User: How does a nanobody grip a site that mixes exposed hydrophobic side chains, charged groups and bare backbone across strands and loops? The target is a DUF1905 domain-containing protein from Actinomycetes.

Target sequence: MAEKSALQFDARLRVAPEAASWTVFDVPGSRAFFGTGRPVRVTGTIDDQPVAITLMPIGNGAHVGPVKAATRAALGKAAGDLVRVRLNGPVA

Starting nanobody: QLQLVESGGGLVQAGGSMRLSCAASGTITDYIMGWHRQAPGKQRELVAKILYGYIEYDDSVKGRFTISRDNTKNTVYLQMNSLKVEDTAVYYCAAFDSKRGRYAYWGQGTQVTVSS

Modelled complex:
């Protein structure tokens, strides 16, 4: 079985009613990749900008990644825009 | 069912400071926690919210109010500085229910009155 070193995907930023209207991205396959439905602290990139994010469980085993306003400003991105996300595997 | 109890409200002169506390009956680590306020004759409005290291404020309080949390004490705080008469309201602590998509757990509120 190949070791997973990162989860990479495109995501459309959205305002999340389930996350008190924070701007988030959905994380496809997150439960399978991280092996948990609990919050997961990850590092990675959004459009090649380094980030550290706590993935928030949304009550069905899936996660969303909140994106700080400062990060969105640095990217020139807002809700509705596509970003390329790379999330490294869990940190020990 | 999470229970929330606010404390720390009272009367304060304009320009003064006040710290509100919100004690939770259980673990709040993974809750989005918010402070809301309701001024006389107005609808309740979000003042500040916090989840992990993510914090957002209403524009009317930026630079004057600071939300924080101590997860080991299951407590959320609102430090209010440079208070204005317009800040007079009942302040509520609330926890967000992600399944319902709304703040679903509320404290009883604590009155803050800012005198000129």
């Amino acid at each position: 079985m190949a070791e997973k070193s990162a989860l990479q995907f495109d995501a459309r930023l959205r305002v999340a009613p389930e996350a008190a209207s924070w701007t988030v991205f959905d994380v496809p396959g997150s439960r399978a990749f991280f092996g948990t439905g609990r919050p997961v602290r990850v590092t990675g990139t959004i459009d090649d900008q380094p980030v550290a994010i706590t993935l928030m469980p949304i009550g069905n085993g899936a996660h969303v990644g909140p994106v700080k306003a400062a990060t969105r400003a640095a990217l020139g991105k807002a809700a509705g825009d596509l970003v390329r996300v790379r999330l490294n595997g869990p940190v020990a | 069912q999470l229970q929330l109890v606010e404390s720390g409200g009272g009367l304060v002169q304009a320009g003064g400071s006040m710290r509100l506390s919100c004690a939770a009956s259980g673990t709040i680590t993974d809750y989005i926690m918010g402070w809301h306020r309701q001024a006389p004759g107005k609808q309740r409005e979000l003042v500040a919210k916090i989840l992990y290291g993510y914090i957002e404020y209403d524009d009317s309080v930026k630079g004057r109010f600071t939300i924080s949390r101590d997860n080991t004490k299951n407590t959320v705080y609102l430090q209010m500085n440079s208070l204005k008469v317009e800040d007079t309201a009942v302040y509520y602590c609330a926890a967000f229910d992600s399944k319902r998509g709304r703040y679903a757990y509320w404290g009883q509120g604590t009155q803050v009155t800012v005198s000129s």

Expert: It has to cover nonpolar surface while giving buried polar groups partners to replace the water they lose. The structures and binding outcomes here are all predictions, with no measurements behind them. Numbering is sequential along each chain, without an antibody scheme. Each step changes the nanobody and is compared with the baseline, the best design so far.

User: What does Y52T/F96W do to complex formation?

Expert: Complex formation is predicted to be disfavoured, so the start remains the baseline. There, Y52 in CDR2 rests on target P39 and T54, and F96 in CDR3 lies against target E18, A19 and A20. Threonine removes one ring while tryptophan enlarges the other, but the variant has no reliable pose to show which matters.

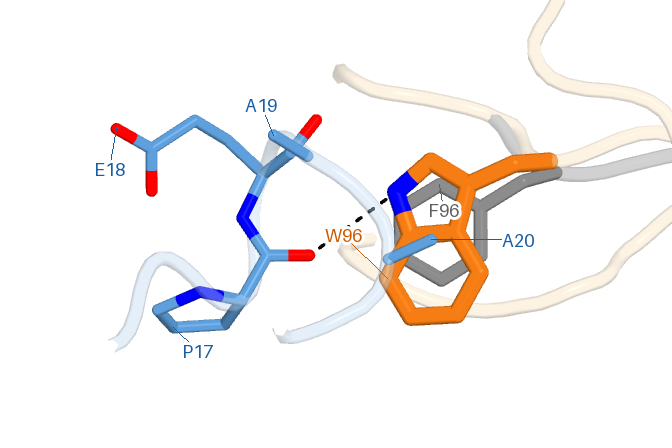
F96W beside target P17 to A20, with the old side chain gray, the new one orange and target residues blue. Only one of the repeated predictions is pictured each time, with dashes for its possible hydrogen bonds; the text follows the consensus of the predictions, so the two can differ.

User: Briefly, G53E/G101A and binding?

Expert: A large predicted improvement. Binder G53 only grazes target K68, whereas E53 lies against it, forms a salt bridge with target R41 and hydrogen-bonds to the side chain and backbone of target T54. Binder A101 settles on target P17, which glycine merely skims, and binder S98 gains a hydrogen bond to the target's E18 backbone. The glutamate's polar network plausibly contributes, though neither change is tested alone. Both enter the baseline.

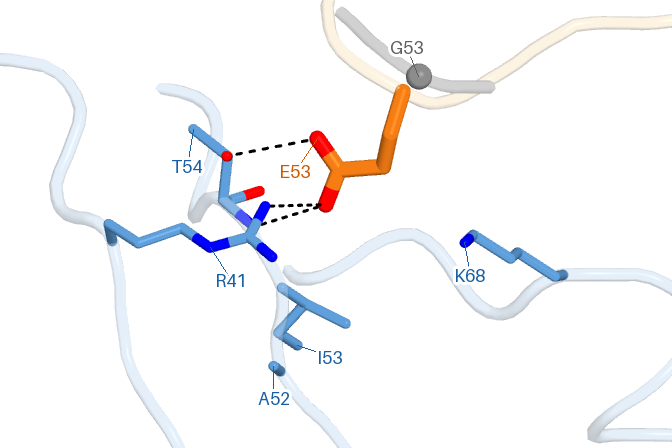
G53E among target R41, A52, I53, T54 and K68.

User: Is Y52W/S98I a gain, a loss or neutral?

Expert: A large predicted loss, and neither change is kept. Binder W52 covers target P39, T54 and M56, as tyrosine does. Isoleucine at 98 reaches target M56 but gives up serine's hydrogen bond to the target's E18 backbone. Binder A101 shifts from target P17 to E18, and binder E56 gains a salt bridge with target R72. The lost hydrogen bond or the bulkier ring may outweigh these additions.

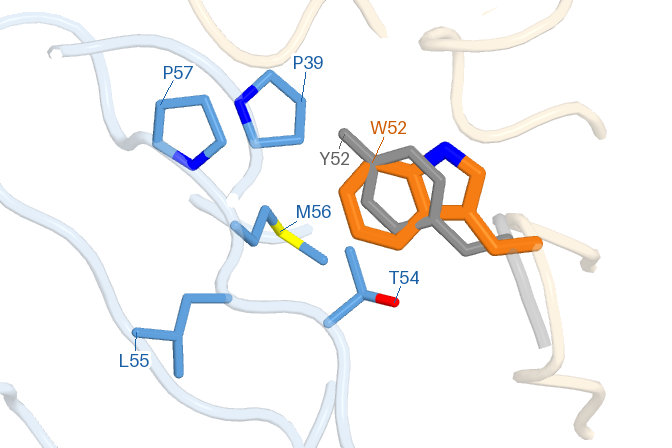
Y52W near target P39, T54 and M56.

User: Better, worse or a tie for Y52T/F96Y?

Expert: Far worse by prediction, so the baseline holds. Binder T52 retains target T54 but loses P39 and M56. Binder Y96 stays on target A20 and trades contact with E18 for a hydrogen bond to the P17 backbone. Both variants containing Y52T fall behind, suggesting that threonine covers too little of this nonpolar patch.

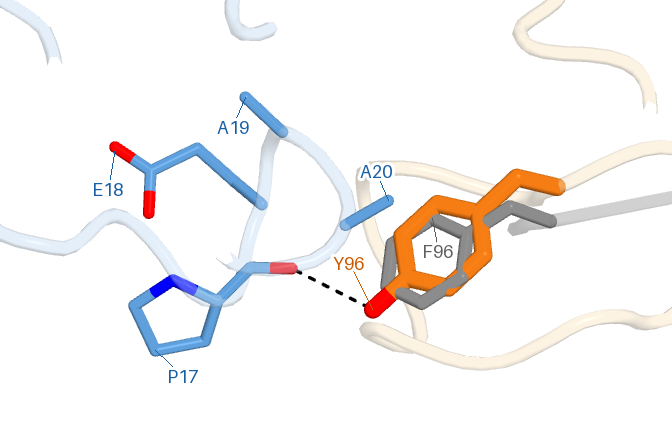
F96Y beside target P17 to A20.

User: Is K49W/S98L tolerated without loss of affinity?

Expert: No, predicted affinity drops sharply, and the pair is set aside. In the baseline, K49 lies along target W22 and hydrogen-bonds to the target backbone at A20, while S98 does so at E18. Leucine's side chain cannot form such a bond, and tryptophan lacks lysine's flexible reach. That is an inference, since the variant's placement is uncertain.

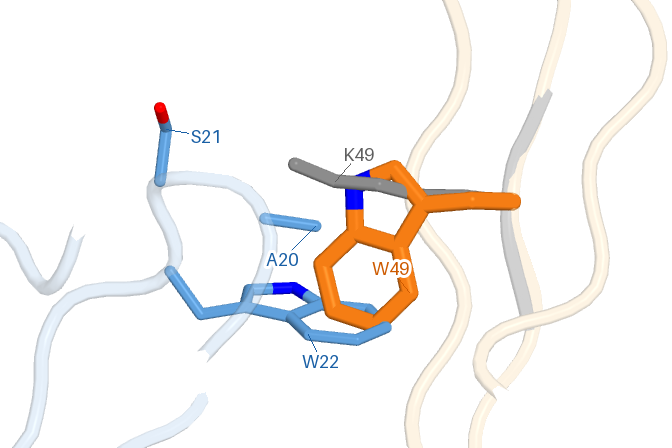
K49W overlaid on the baseline pose, near target A20, S21 and W22.

User: How should F96Y/Y103W affect complex formation?

Expert: It is predicted to be favoured, and both changes are carried forward. Binder Y96 again keeps target A20 and exchanges E18 contact for a hydrogen bond to the P17 backbone, which suits its added hydroxyl. Binder position 103 only brushes target A20 with either ring. Elsewhere, binder S98 gains packing against target E18, while binder I32 and E53 lose target M56 and K68, respectively. The new bond is a plausible cause, but W103 may contribute.

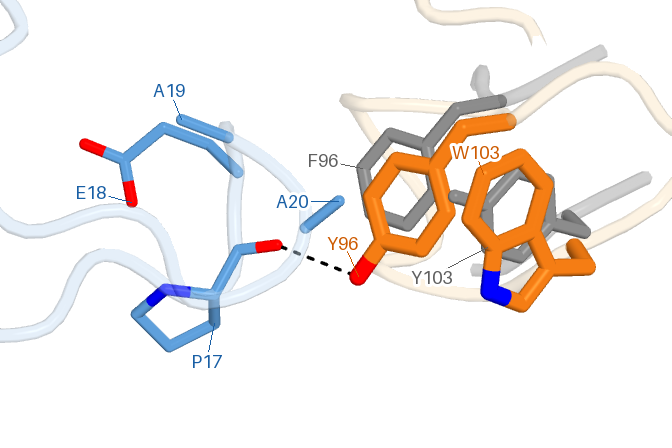
F96Y/Y103W beside target P17 to A20.

User: In short, what does E53D/E56G do to binding?

Expert: It is predicted to impair it, leaving the baseline unchanged. The shorter D53 forms salt bridges with target R41 and K68, but loses glutamate's contact with target I53 and hydrogen bonds to T54. Glycine at 56 gives up packing and a hydrogen bond with target W22, and binder Y52 leaves target M56. Charge pairing apparently cannot repay the combined losses.

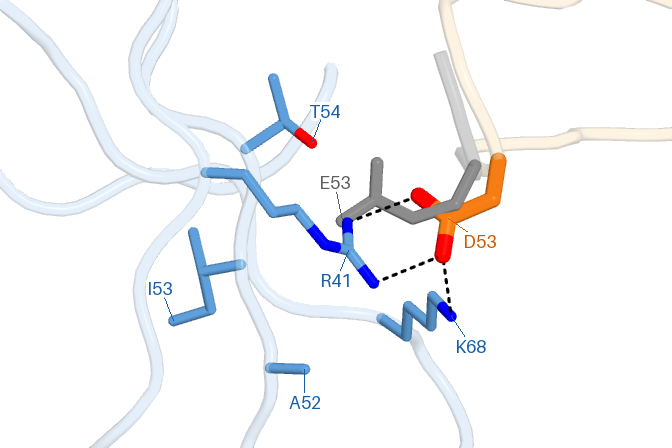
E53D among target R41, I53, T54 and K68.

User: Gain, loss or neutral for D30I/I32R?

Expert: A heavy computed loss, so neither is retained. In the baseline's CDR1, D30 sits at the fringe of target R38 and P39, while I32 nestles against target A19, A20 and W22. Arginine would bring charge into that nonpolar patch, and isoleucine removes an acid near a positive group. No dependable pose emerges to support either explanation.

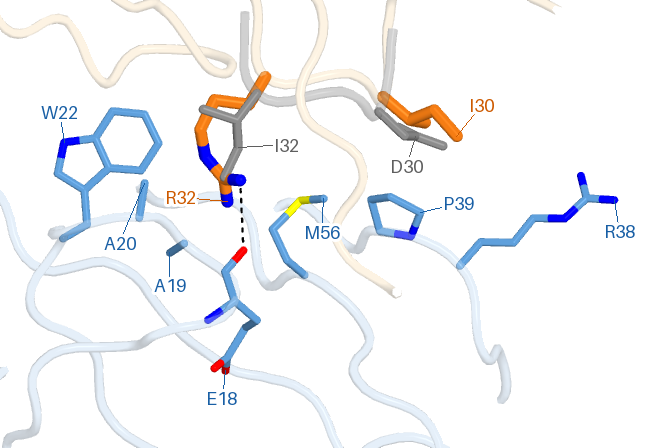
D30I/I32R with target A19, A20, W22, R38 and P39.

User: Which tag fits E53G/Y96L: better, worse or tie?

Expert: Worse, by a wide predicted margin, and the baseline stays. Glycine at 53 abandons target R41, I53 and T54. Leucine at 96 touches target E18 and A20 but loses the bond to the P17 backbone. Binder W103 closes onto target A20, while binder Y52 loses target M56. Stripping polar anchors from both loops probably explains the decline.

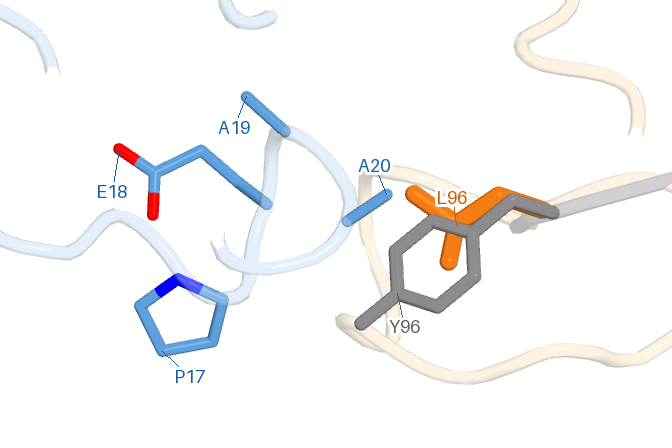
Y96L beside target P17 to A20.

User: Can the nanobody take Y54V/Y96R and keep its affinity?

Expert: No, modelled affinity falls steeply, so both changes are dropped. Baseline Y54 spans target W22, T54, P66 and K68 and hydrogen-bonds to the T54 backbone, while binder Y96 engages target P17 and A20. Valine seems too small for the first role, and arginine may suit the second poorly, but the new contacts cannot be assigned reliably.

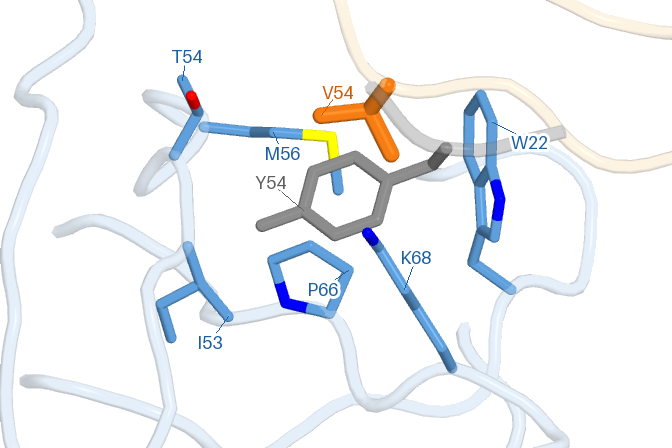
Y54V among target W22, T54, P66 and K68.

User: What is the forecast for complex formation with L51F/S98N?

Expert: It is predicted to be favoured, making this the baseline. Binder F51 keeps leucine's contacts with target W22 and M56 and extends to P39. Binder N98 preserves the bond to the target's E18 backbone while its packing moves from E18 to I58. Binder Y54 gains a hydrogen bond to the target's P66 backbone. Binder E53 now presses on target T54, and binder I32 regains target M56 as Y52 loses it. Fuller coverage with backbone bonds preserved may explain the pair's advantage.

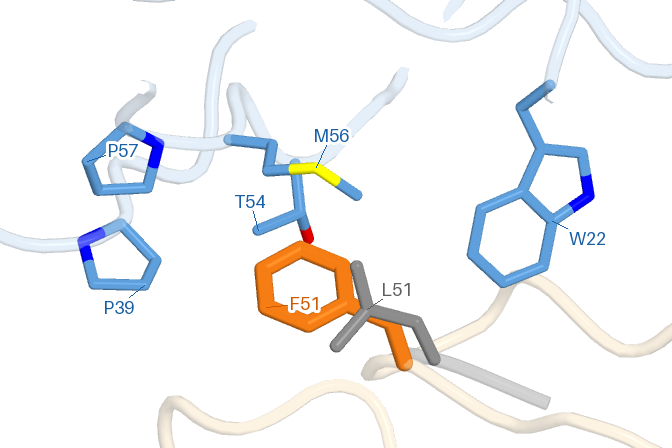
L51F near target W22, P39 and M56.

User: Briefly, F51L/E56G and binding?

Expert: Strongly impaired in the prediction, so the baseline stands. Leucine at 51 loses target P39, and glycine at 56 nearly vacates target W22. Binder N98 picks up target M56, but binder E53 and Y54 lose packing against target T54, and the bond to the target's P66 backbone disappears. The pair appears to loosen CDR2 beyond the changed positions.

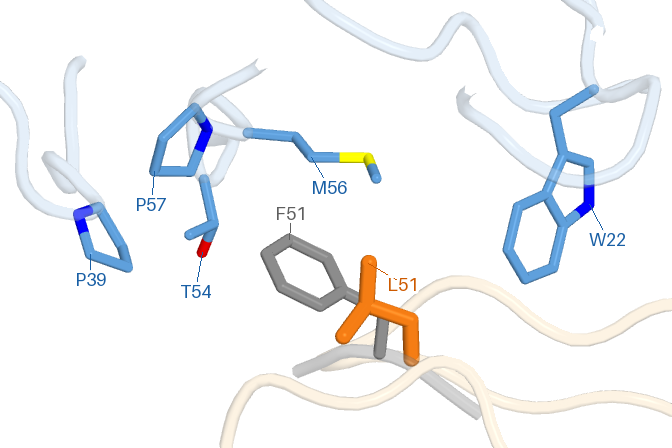
F51L near target W22, P39 and M56.

User: How would you label Y52N/Y54V: gain, loss or neutral?

Expert: A large expected loss, and both tyrosines stay. Binder N52 holds target T54 but loses P39. Binder V54 retains target W22 and P66, but neither the T54 and K68 contacts nor the backbone hydrogen bonds. Although binder F51 gains target T54, the smaller side chains probably leave too much surface uncovered.

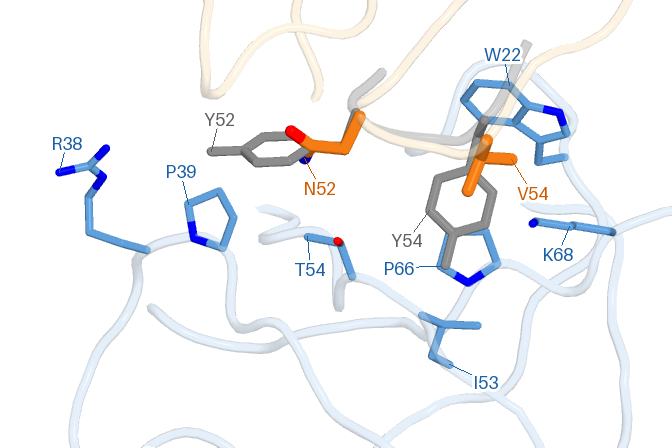
Y52N/Y54V with target W22, P39, T54, P66 and K68.

User: Does D30E/K49L come out better, worse or tied?

Expert: Much worse, as computed, and it is not carried forward. In this baseline, D30 forms a salt bridge with target R38 and touches P39. Glutamate keeps that charge but lengthens the reach. Leucine at 49 might still meet target W22, but lacks lysine's amine for bonding to the target's A20 backbone. With no trustworthy pose, the cause remains open.

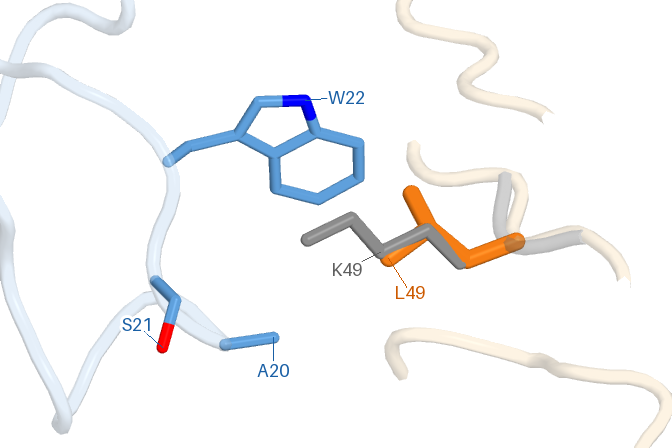
K49L overlaid on the baseline pose, near target A20, S21 and W22.

User: Does affinity survive E53N/Y96R?

Expert: No, it is predicted to fall greatly, and the baseline is kept. Neutral N53 loses target R41, I53 and T54 and only skims K68. Binder R96 retains target A20 and the P17 backbone bond, but loses E18. Binder F51 gains target T54, yet bonds to the target backbone at P66 and E18 vanish, as does binder A101's contact with target P17. Losing the acid's network likely matters, though arginine may also unsettle CDR3.

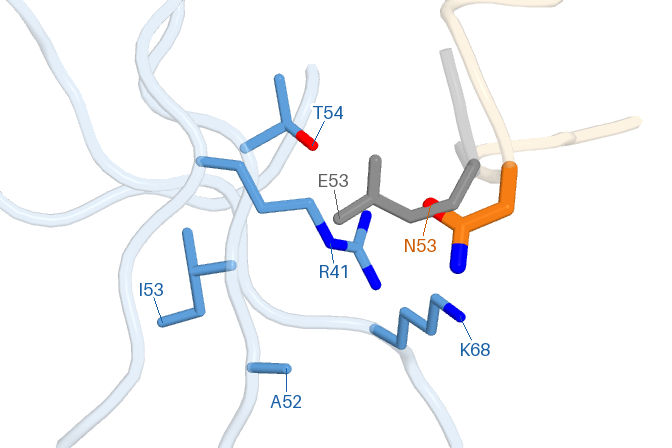
E53N among target R41, I53, T54 and K68.

User: What happens to complex formation with E53T/E56V?

Expert: It is predicted to be strongly disfavoured, so both glutamates remain. Baseline E53 engages target R41, I53 and T54, and binder E56 leans on target W22. Threonine cannot supply the salt bridge, and valine has less reach, but the variant's pose is too uncertain to confirm either explanation.

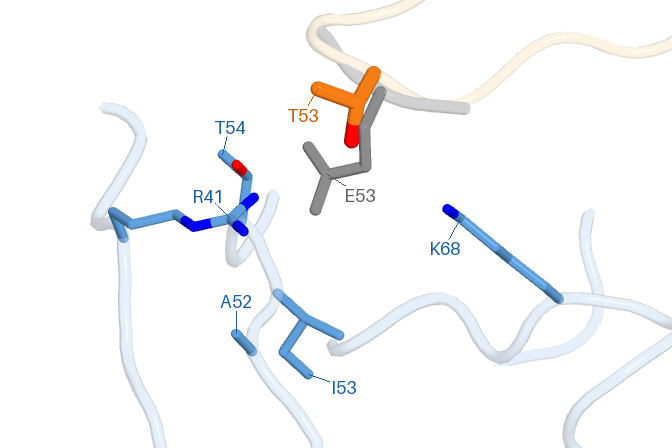
E53T overlaid on the baseline pose, among target R41, I53, T54 and K68.

User: Which design ranks highest overall?

Expert: The one carrying L51F/G53E/F96Y/S98N/G101A/Y103W. It is predicted to bind far better than the start, with a confidently modelled interface.

Its sequence: QLQLVESGGGLVQAGGSMRLSCAASGTITDYIMGWHRQAPGKQRELVAKIFYEYIEYDDSVKGRFTISRDNTKNTVYLQMNSLKVEDTAVYYCAAYDNKRARWAYWGQGTQVTVSS

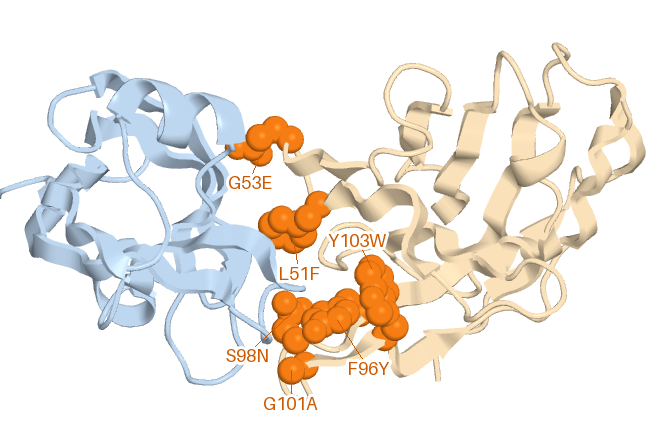
The whole final complex, with the target pale blue, the binder pale orange and side chains that differ from the start as orange spheres.

User: What does this target want from a binder?

Expert: The predictions favour an aromatic CDR2, with F51, Y52 and Y54 covering the target surface around W22, P39, M56 and P66. At binder position 53 they favour glutamate, whose charge and length let it engage target R41 and T54 together. Binder I32, K49 and E56 also surround target W22, and D30 offers an acid to target R38.

Along the target's loop, they favour side chains that hydrogen-bond to backbone: binder Y96 to P17, N98 to E18 and K49 to A20, with the small A101 resting on target P17.

They argue against shrinking the CDR2 rings, shortening or neutralising E53, removing the side chain at 56, putting charge at 32, and placing hydrophobic residues at 49 or 98. Extra bulk is no guarantee either, as the variants with tryptophan at 49, 52 or 96 all fall behind. Because every step pairs two changes, each single-position preference remains an inference.